# Mutating a nanobody against a bacterial TIR domain-containing protein

Target, a bacterial TIR domain-containing protein: MIPQEAFLSHSSKNREFVSHLANELRRHGVPVWYSETNILGAQQWHDEIGKALRRCDWFIIVLSPDAVDSMWVKRELIFTLQDQRFEDKILPILYQPCEYTKLSWVLPSFQIINFNDNFEEGCRDLLRVFGLGYIYI

Starting nanobody (both chains numbered sequentially): EVQLVESGGGLVQAGGSLGLSCSASGLDFSDSIMGWYRQAPGKQREFVARIFNSGSIKYADTVKGRFTISRDNAKNTVYLQMNSLKPEDTAVYYCSSLSLSLDDYWGQGTLVTVSS

Structure prediction before any mutation:
């Protein structure tokens, strides 16, 4: 149940939230990867993102208005939706209210984990997918 | 050109059954995710069911147990069998597809009317 490594797909404009989430997942023993640089072109995407997606076995997509407008977030999602390695291992999380069906009509078919109202409850619900309890500090 | 053509809609009494089909062309059907959405008058389009190229299936809670999605890759067709129909199932039903392209594709829709 615990990921070998989880890919955090996000808009570069939401990187502060993603950094916070990654720290929480890591302290609970969940390895995570996310791009710390802005992706400006297809070659950079292939060289950095493509390699990470081939290594990771779970996909977490951070839903926000900025993510909905990102062609790279959409490209990452489409890749994982059609890759059987990620079947039942795609976790949408709602960071900010948005029209996420614009990314893909398939997203409402997943249970979406809510981070919009309470970050701690979001983490608890997400960790539960991995069979983990939340560790309060 | 991708084309999705729904058929099988019509008028049916509550408690009845209806089968929908969606013929697809211009895409690699066996590698596509196929699905059904519906839209009742004055409401937003809502998810009904989808089926992955692997055969993995999900349903909306409102239709689980009553509706069955299936696909026939040899006929490039996805089906939605609707049983125990209720008046609230009245809607235009849309077929959708997702392939390796970055574009979502939608059919024109077929009307299902469930009378009480």
């Amino acid at each position: 149940m615990i990921p070998q490594e989880a890919f955090l797909s996000h808009s570069s404009k939401n990187r502060e939230f993603v950094s916070h989430l990654a720290n929480e997942l890591r302290r609970h023993g969940v390895p995570v990867w996310y791009s710390e640089t802005n992706i400006l072109g297809a070659q950079q995407w292939h060289d950095e993102i493509g390699k990470a997606l081939r290594r990771c076995d779970w996909f977490i997509i951070v839903l926000s208005p900025d993510a909905v407008d990102s062609m790279w977030v959409k490209r990452e999602l489409i890749f994982t939706l059609q890759d059987q390695r990620f079947e039942d291992k795609i976790l949408p999380i709602l960071y900010q209210p948005c029209e996420y069906t614009k990314l893909s009509w398939v997203l409402p078919s997943f249970q979406i984990i809510n981070f919009n109202d309470n970050f701690e409850e979001g983490c608890r619900d997400l960790l539960r997918v991995f069979g983990l309890g939340y560790i309060y500090i | 050109e991708v084309q999705l053509v729904e058929s099988g809609g019509g008028l049916v009494q509550a408690g009845g059954s209806l089968g929908l089909s969606c013929s697809a062309s211009g895409l690699d059907f066996s590698d596509s995710i196929m699905g059904w959405y519906r839209q009742a008058p004055g409401k937003q389009r809502e998810f009904v069911a989808r089926i992955f190229n692997s055969g993995s299936i999900k349903y909306a809670d409102t239709v689980k147990g009553r509706f069955t999605i299936s696909r026939d890759n040899a006929k490039n067709t996805v089906y939605l069998q609707m049983n125990s129909l209720k008046p609230e199932d009245t809607a235009v039903y849309y077929c959708s597809s997702l392939s390796l392209s970055l574009d979502d594709y939608w059919g024109q829709g077929t009307l299902v009317t469930v009378s009480s």

All structures and binding effects here are computed predictions, not measurements.

## Step 1: S56→R

Problem: Make a call on S56→R in the binder's CDR2: keep, cut, or indifferent?

Solution: Cut; predicted binding worsens. S56 rests against the target's loop residue E87 and hydrogen-bonds to it. Arginine could in principle pair with that acid, but the variant finds no reliable pose, perhaps because the side chain is too long. The starting design remains the reference, the best so far.

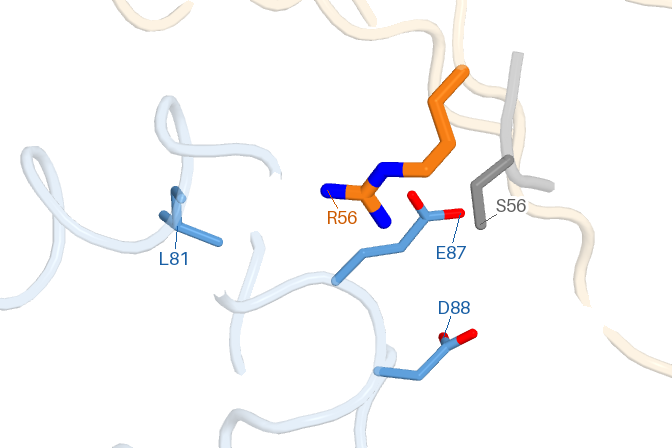
S56→R beside target L81, E87 and D88, with the old side chain gray, the new one orange and target residues blue. The close-ups each come from a single predicted structure, whose polar contacts are dashed; the description keeps to bonds found in a majority of the models.

## Step 2: D104→I

Problem: Does D104→I in CDR3 reduce the binder's predicted affinity?

Solution: Yes, predicted affinity falls sharply. D104 lies against target W105. Although isoleucine might seem a natural partner for tryptophan, no dependable complex emerges, so contacts cannot explain the loss. D104 stays.

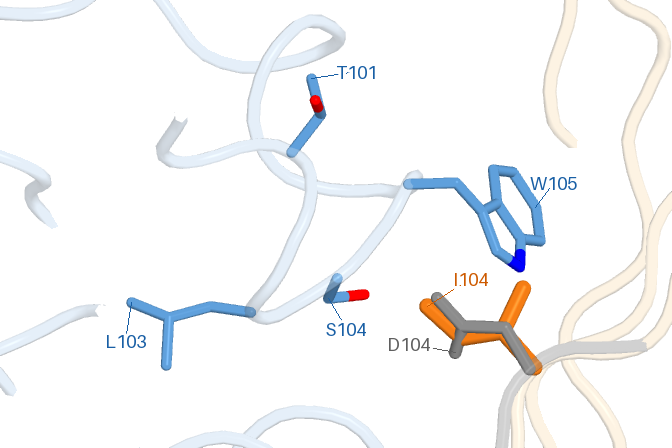
D104→I near target T101, L103, S104 and W105, with the variant laid onto the earlier pose.

## Step 3: S54→F

Problem: Does S54→F in CDR2 disrupt the modelled association with the target?

Solution: No, association is predicted to improve. S54 touches target Q84 and hydrogen-bonds to E87. Phenylalanine lies against both, while the binder's S54 and S56 hydrogen bonds to E87 disappear. A broad ring covering this loop apparently outweighs two exposed polar bonds. This variant becomes the reference.

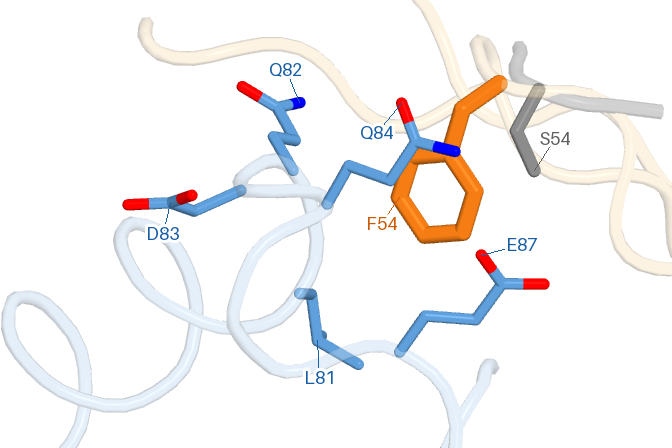
S54→F beside target L81, Q82, D83, Q84 and E87.

## Step 4: N53→T

Problem: Is N53→T in CDR2 harmful or helpful to the modelled complex?

Solution: Neither; the prediction is roughly neutral. N53 only grazes target L81 and Q82, and threonine makes no lasting contact, so little seems to be at stake. Binder D31 gains a backbone hydrogen bond to target Q82 without evident benefit. The reference keeps N53.

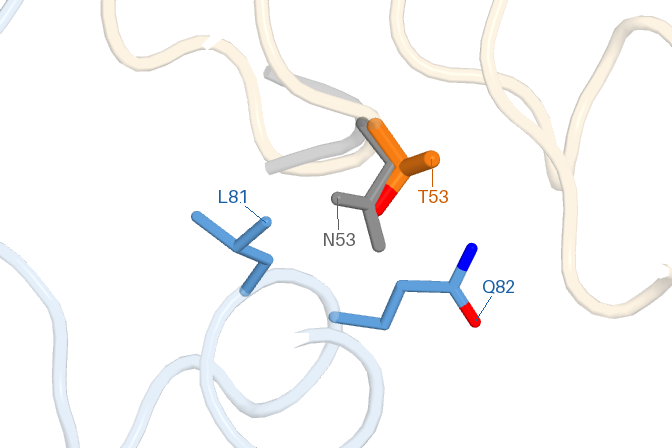
N53→T near target L81 and Q82.

## Step 5: F54→Q

Problem: What is your call on F54→Q in CDR2: keep, cut, or indifferent?

Solution: Cut; predicted binding is much worse. F54 covers target Q84 and E87, whereas the glutamine variant has no trustworthy pose. A flexible polar chain probably cannot replace the flat ring, even against polar partners. F54 stays.

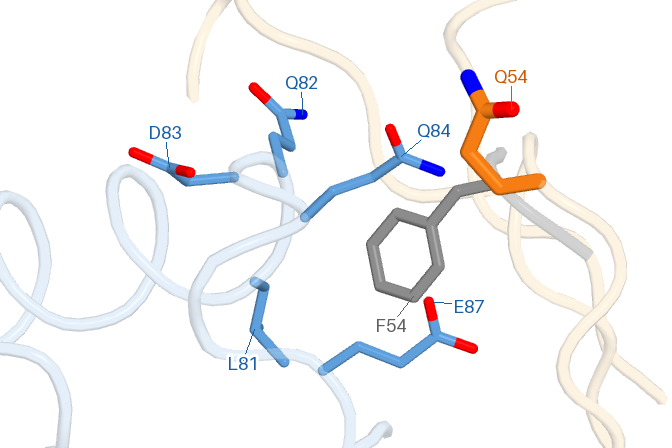
F54→Q alongside target L81 through Q84 and E87.

## Step 6: R50→S

Problem: Does R50→S in CDR2 lower the computed affinity?

Solution: No, computed affinity increases. R50 touches target W105 and hydrogen-bonds to S109; serine retains only the W105 contact. However, binder F52 now reaches target F110, N53 meets target Q82, and F54 extends to target D83. Removing a long, charged side chain may let CDR2 settle closer. S50 joins F54 in the reference.

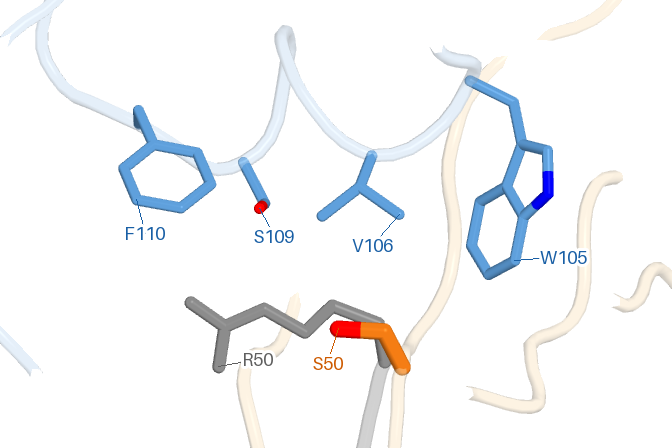
R50→S with target W105, V106, S109 and F110.

## Step 7: N53→G

Problem: Is N53→G in CDR2 expected to disrupt association?

Solution: Yes, the modelled association is severely disrupted. In the current reference, N53 leans on target Q82 and hydrogen-bonds to its backbone. With glycine, no convincing pose is found. Losing the side chain removes that bond and may also loosen the loop carrying binder F54. N53 stays.

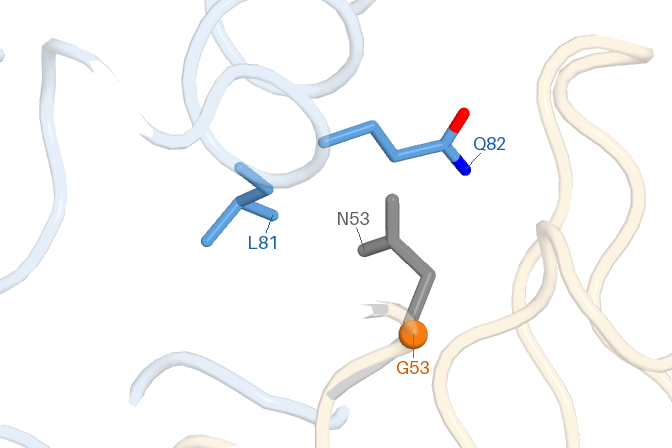
N53→G next to target L81 and Q82.

## Step 8: F54→M

Problem: Does F54→M in CDR2 harm or help the predicted complex?

Solution: It is predicted to be very harmful. F54 now spans target Q82, D83, Q84 and E87, while methionine yields no reliable pose. Hydrophobicity alone seems insufficient, which points to the ring's rigid, flat shape. The reference is unchanged.

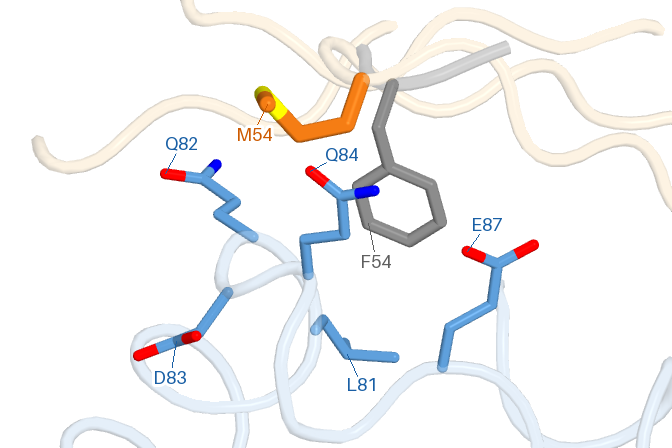
F54→M by target L81, Q82, D83, Q84 and E87.

## Step 9: L100→S

Problem: Keep, cut, or indifferent: how do you call L100→S in CDR3?

Solution: Keep; predicted binding improves. L100 presses against Q82 on a target helix, whereas S100 hydrogen-bonds to it through the backbone. Binder S99 loses its backbone bond to Q82, but D31 gains one and L98 also makes contact. A small polar residue may let the main chain fit better around this glutamine. S100 enters the reference.

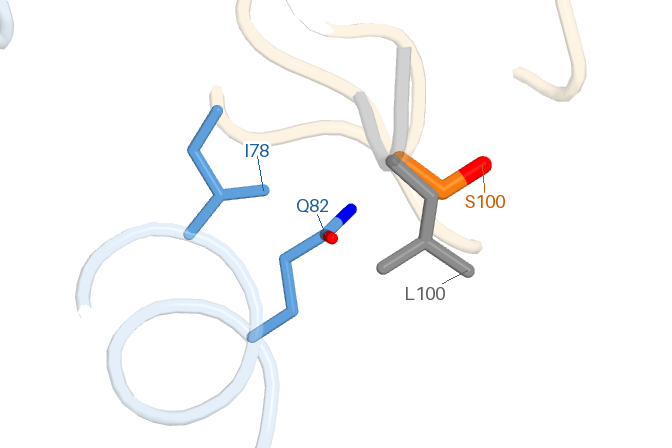
L100→S near target I78 and Q82.

## Step 10: F54→S

Problem: Does F54→S in CDR2 reduce the modelled affinity?

Solution: Yes, modelled affinity drops steeply. Serine touches target Q84 and hydrogen-bonds to E87 but gives up the ring's contacts with Q82 and D83. Binder D31, I33 and N53 also lose interactions with target Q82.

The gains do not compensate: binder K58 forms a salt bridge with target D88, L98 a backbone bond to target Q82, and L102 a contact with target I78. The ring again appears important, and F54 stays.

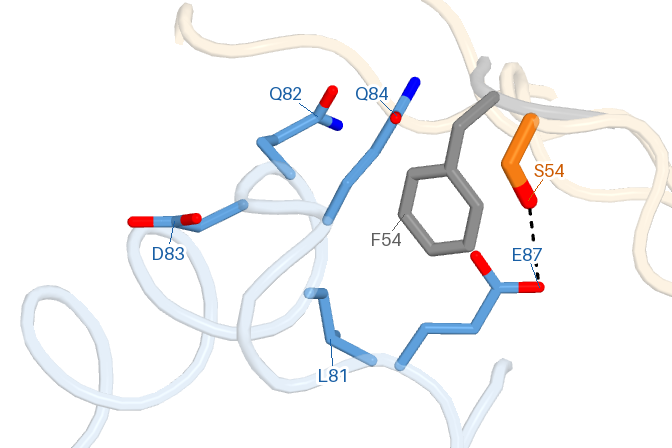
F54→S beside target L81 through Q84 and E87.

## Step 11: K58→R

Problem: Does K58→R in CDR2 disrupt the predicted association?

Solution: No, predicted association is essentially unaffected. Both side chains lie against target S109 and F110. Arginine adds a salt bridge with target D88 and a hydrogen bond to the S109 backbone, yet these bring no clear gain, possibly because water competes for the same groups. The reference retains K58.

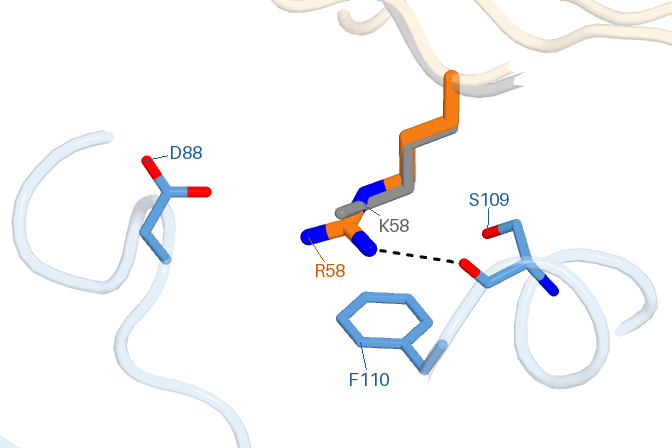
K58→R with target D88, S109 and F110.

## Step 12: L102→Y

Problem: Is L102→Y in CDR3 harmful or helpful to the computed complex?

Solution: Harmful, by the prediction. L102 touches target R75 and makes a backbone hydrogen bond to K74. Tyrosine touches R75 and I78 but loses that bond. At target Q82, binder D31 loses its backbone bond, and L98 trades its packing for one. The extra bulk may displace CDR3. The mutation is dropped.

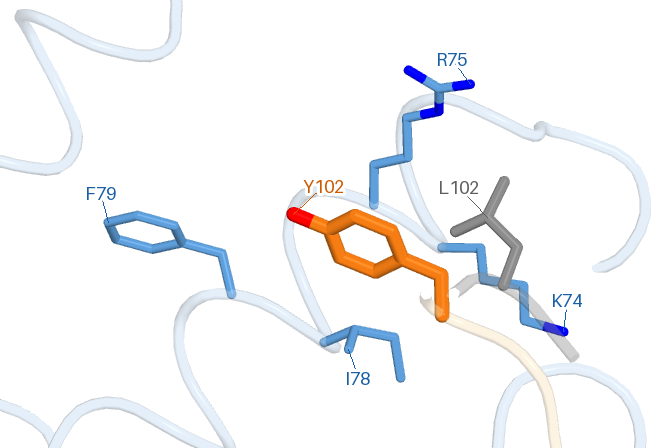
L102→Y near target K74, R75, I78 and F79.

## Step 13: S99→L

Problem: Give your call on S99→L in CDR3: keep, cut, or indifferent?

Solution: Cut; binding is predicted to weaken. Serine and leucine both merely brush target I78 and Q82, and binder N53 loses its packing against Q82. Leucine seems to add greasy surface with nothing to bury it, though the contacts explain little. S99 stays.

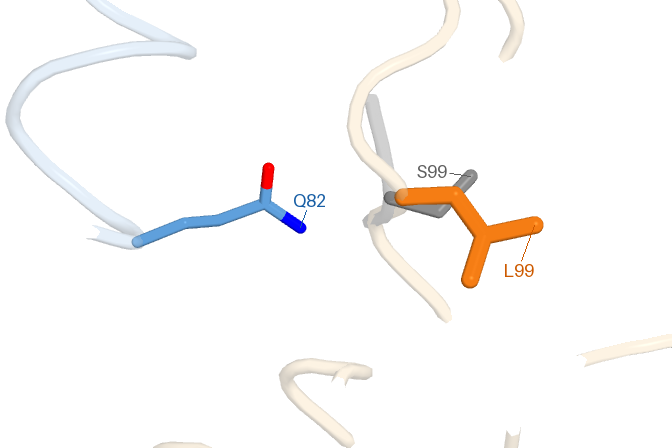
S99→L near target Q82.

## Step 14: N53→R

Problem: Does N53→R in CDR2 reduce the expected affinity?

Solution: Yes, affinity is expected to decrease. Arginine preserves the hydrogen bond to the backbone of target Q82 but loses the packing there, and binder D31, I33 and F54 lose their Q82 interactions too. Binder S56 gains a hydrogen bond and K58 a salt bridge with target D88, while L98 reaches target V106. The long side chain may push this edge of the binder off Q82. N53 stays.

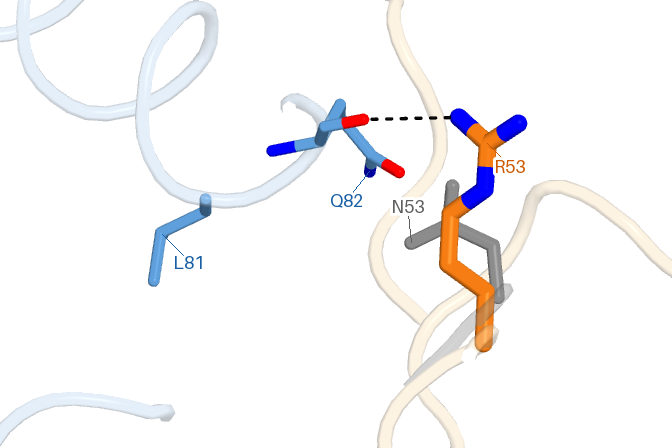
N53→R beside target L81 and Q82.

## Step 15: L102→G

Problem: Does L102→G in CDR3 disrupt association in the model?

Solution: No, the model predicts stronger association. Glycine gives up leucine's backbone bond to target K74 and its contact with R75, and only skims I78 and Q82. Binder D31, I33 and N53 lose interactions with target Q82.

Elsewhere, binder F47 meets target P108, S50 hydrogen-bonds to target S109, and K58 forms a salt bridge with target D88. Taken with the tyrosine result, this suggests that less bulk at 102 lets the binder seat better. This variant becomes the reference.

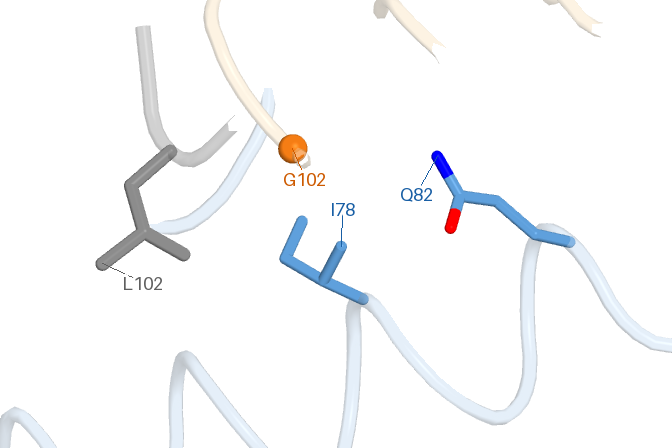
L102→G near target I78 and Q82, with the old binder laid onto the new pose.

## The resulting design

The best design overall carries R50→S, S54→F, L100→S and L102→G. It is predicted to bind far better than the start, with a confidently modelled interface.

Final sequence: EVQLVESGGGLVQAGGSLGLSCSASGLDFSDSIMGWYRQAPGKQREFVASIFNFGSIKYADTVKGRFTISRDNAKNTVYLQMNSLKPEDTAVYYCSSLSSSGDDYWGQGTLVTVSS

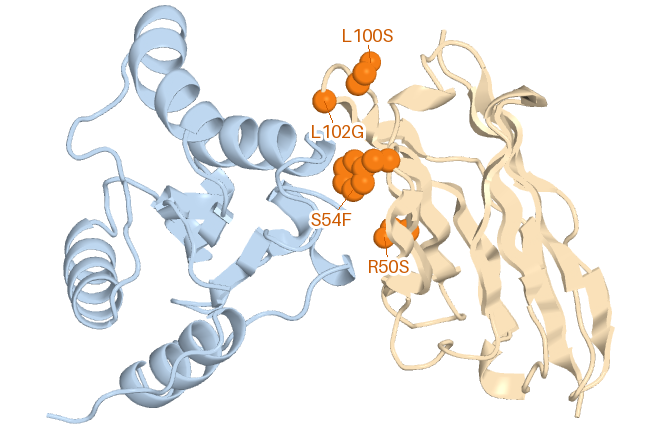
The whole final complex, with the target pale blue, the binder pale orange and side chains that differ from the start as orange spheres.

## What this target wants from a binder

The predictions favor enclosing target W105. Binder I33, Y37, S96, L98, D104 and W106 surround it, and Y37 and the S97 backbone supply hydrogen bonds. Nearby, binder L98 and F52 share a hydrophobic patch of target I78, L81, V106 and F110, while F47 covers target P108 and S109. Of these binder residues only D104 is tested, so the others' roles rest on the modelled structure.

Against target Q84 and E87, the predictions favor an aromatic ring at binder position 54: phenylalanine outperforms serine, glutamine and methionine. They also favor small residues at binder positions 50, 99, 100 and 102, with S50 bonding to target S109 and the backbones of S99 and S100 bonding to target Q82. Binder position 53 suits a modest polar side chain, and position 58 accepts lysine or arginine near target D88.

The predictions argue against arginine at binder positions 50, 53 and 56, glycine at 53, isoleucine at 104, and added bulk at 99 or 102. Here, fit appears to matter more than extra hydrogen bonds or salt bridges.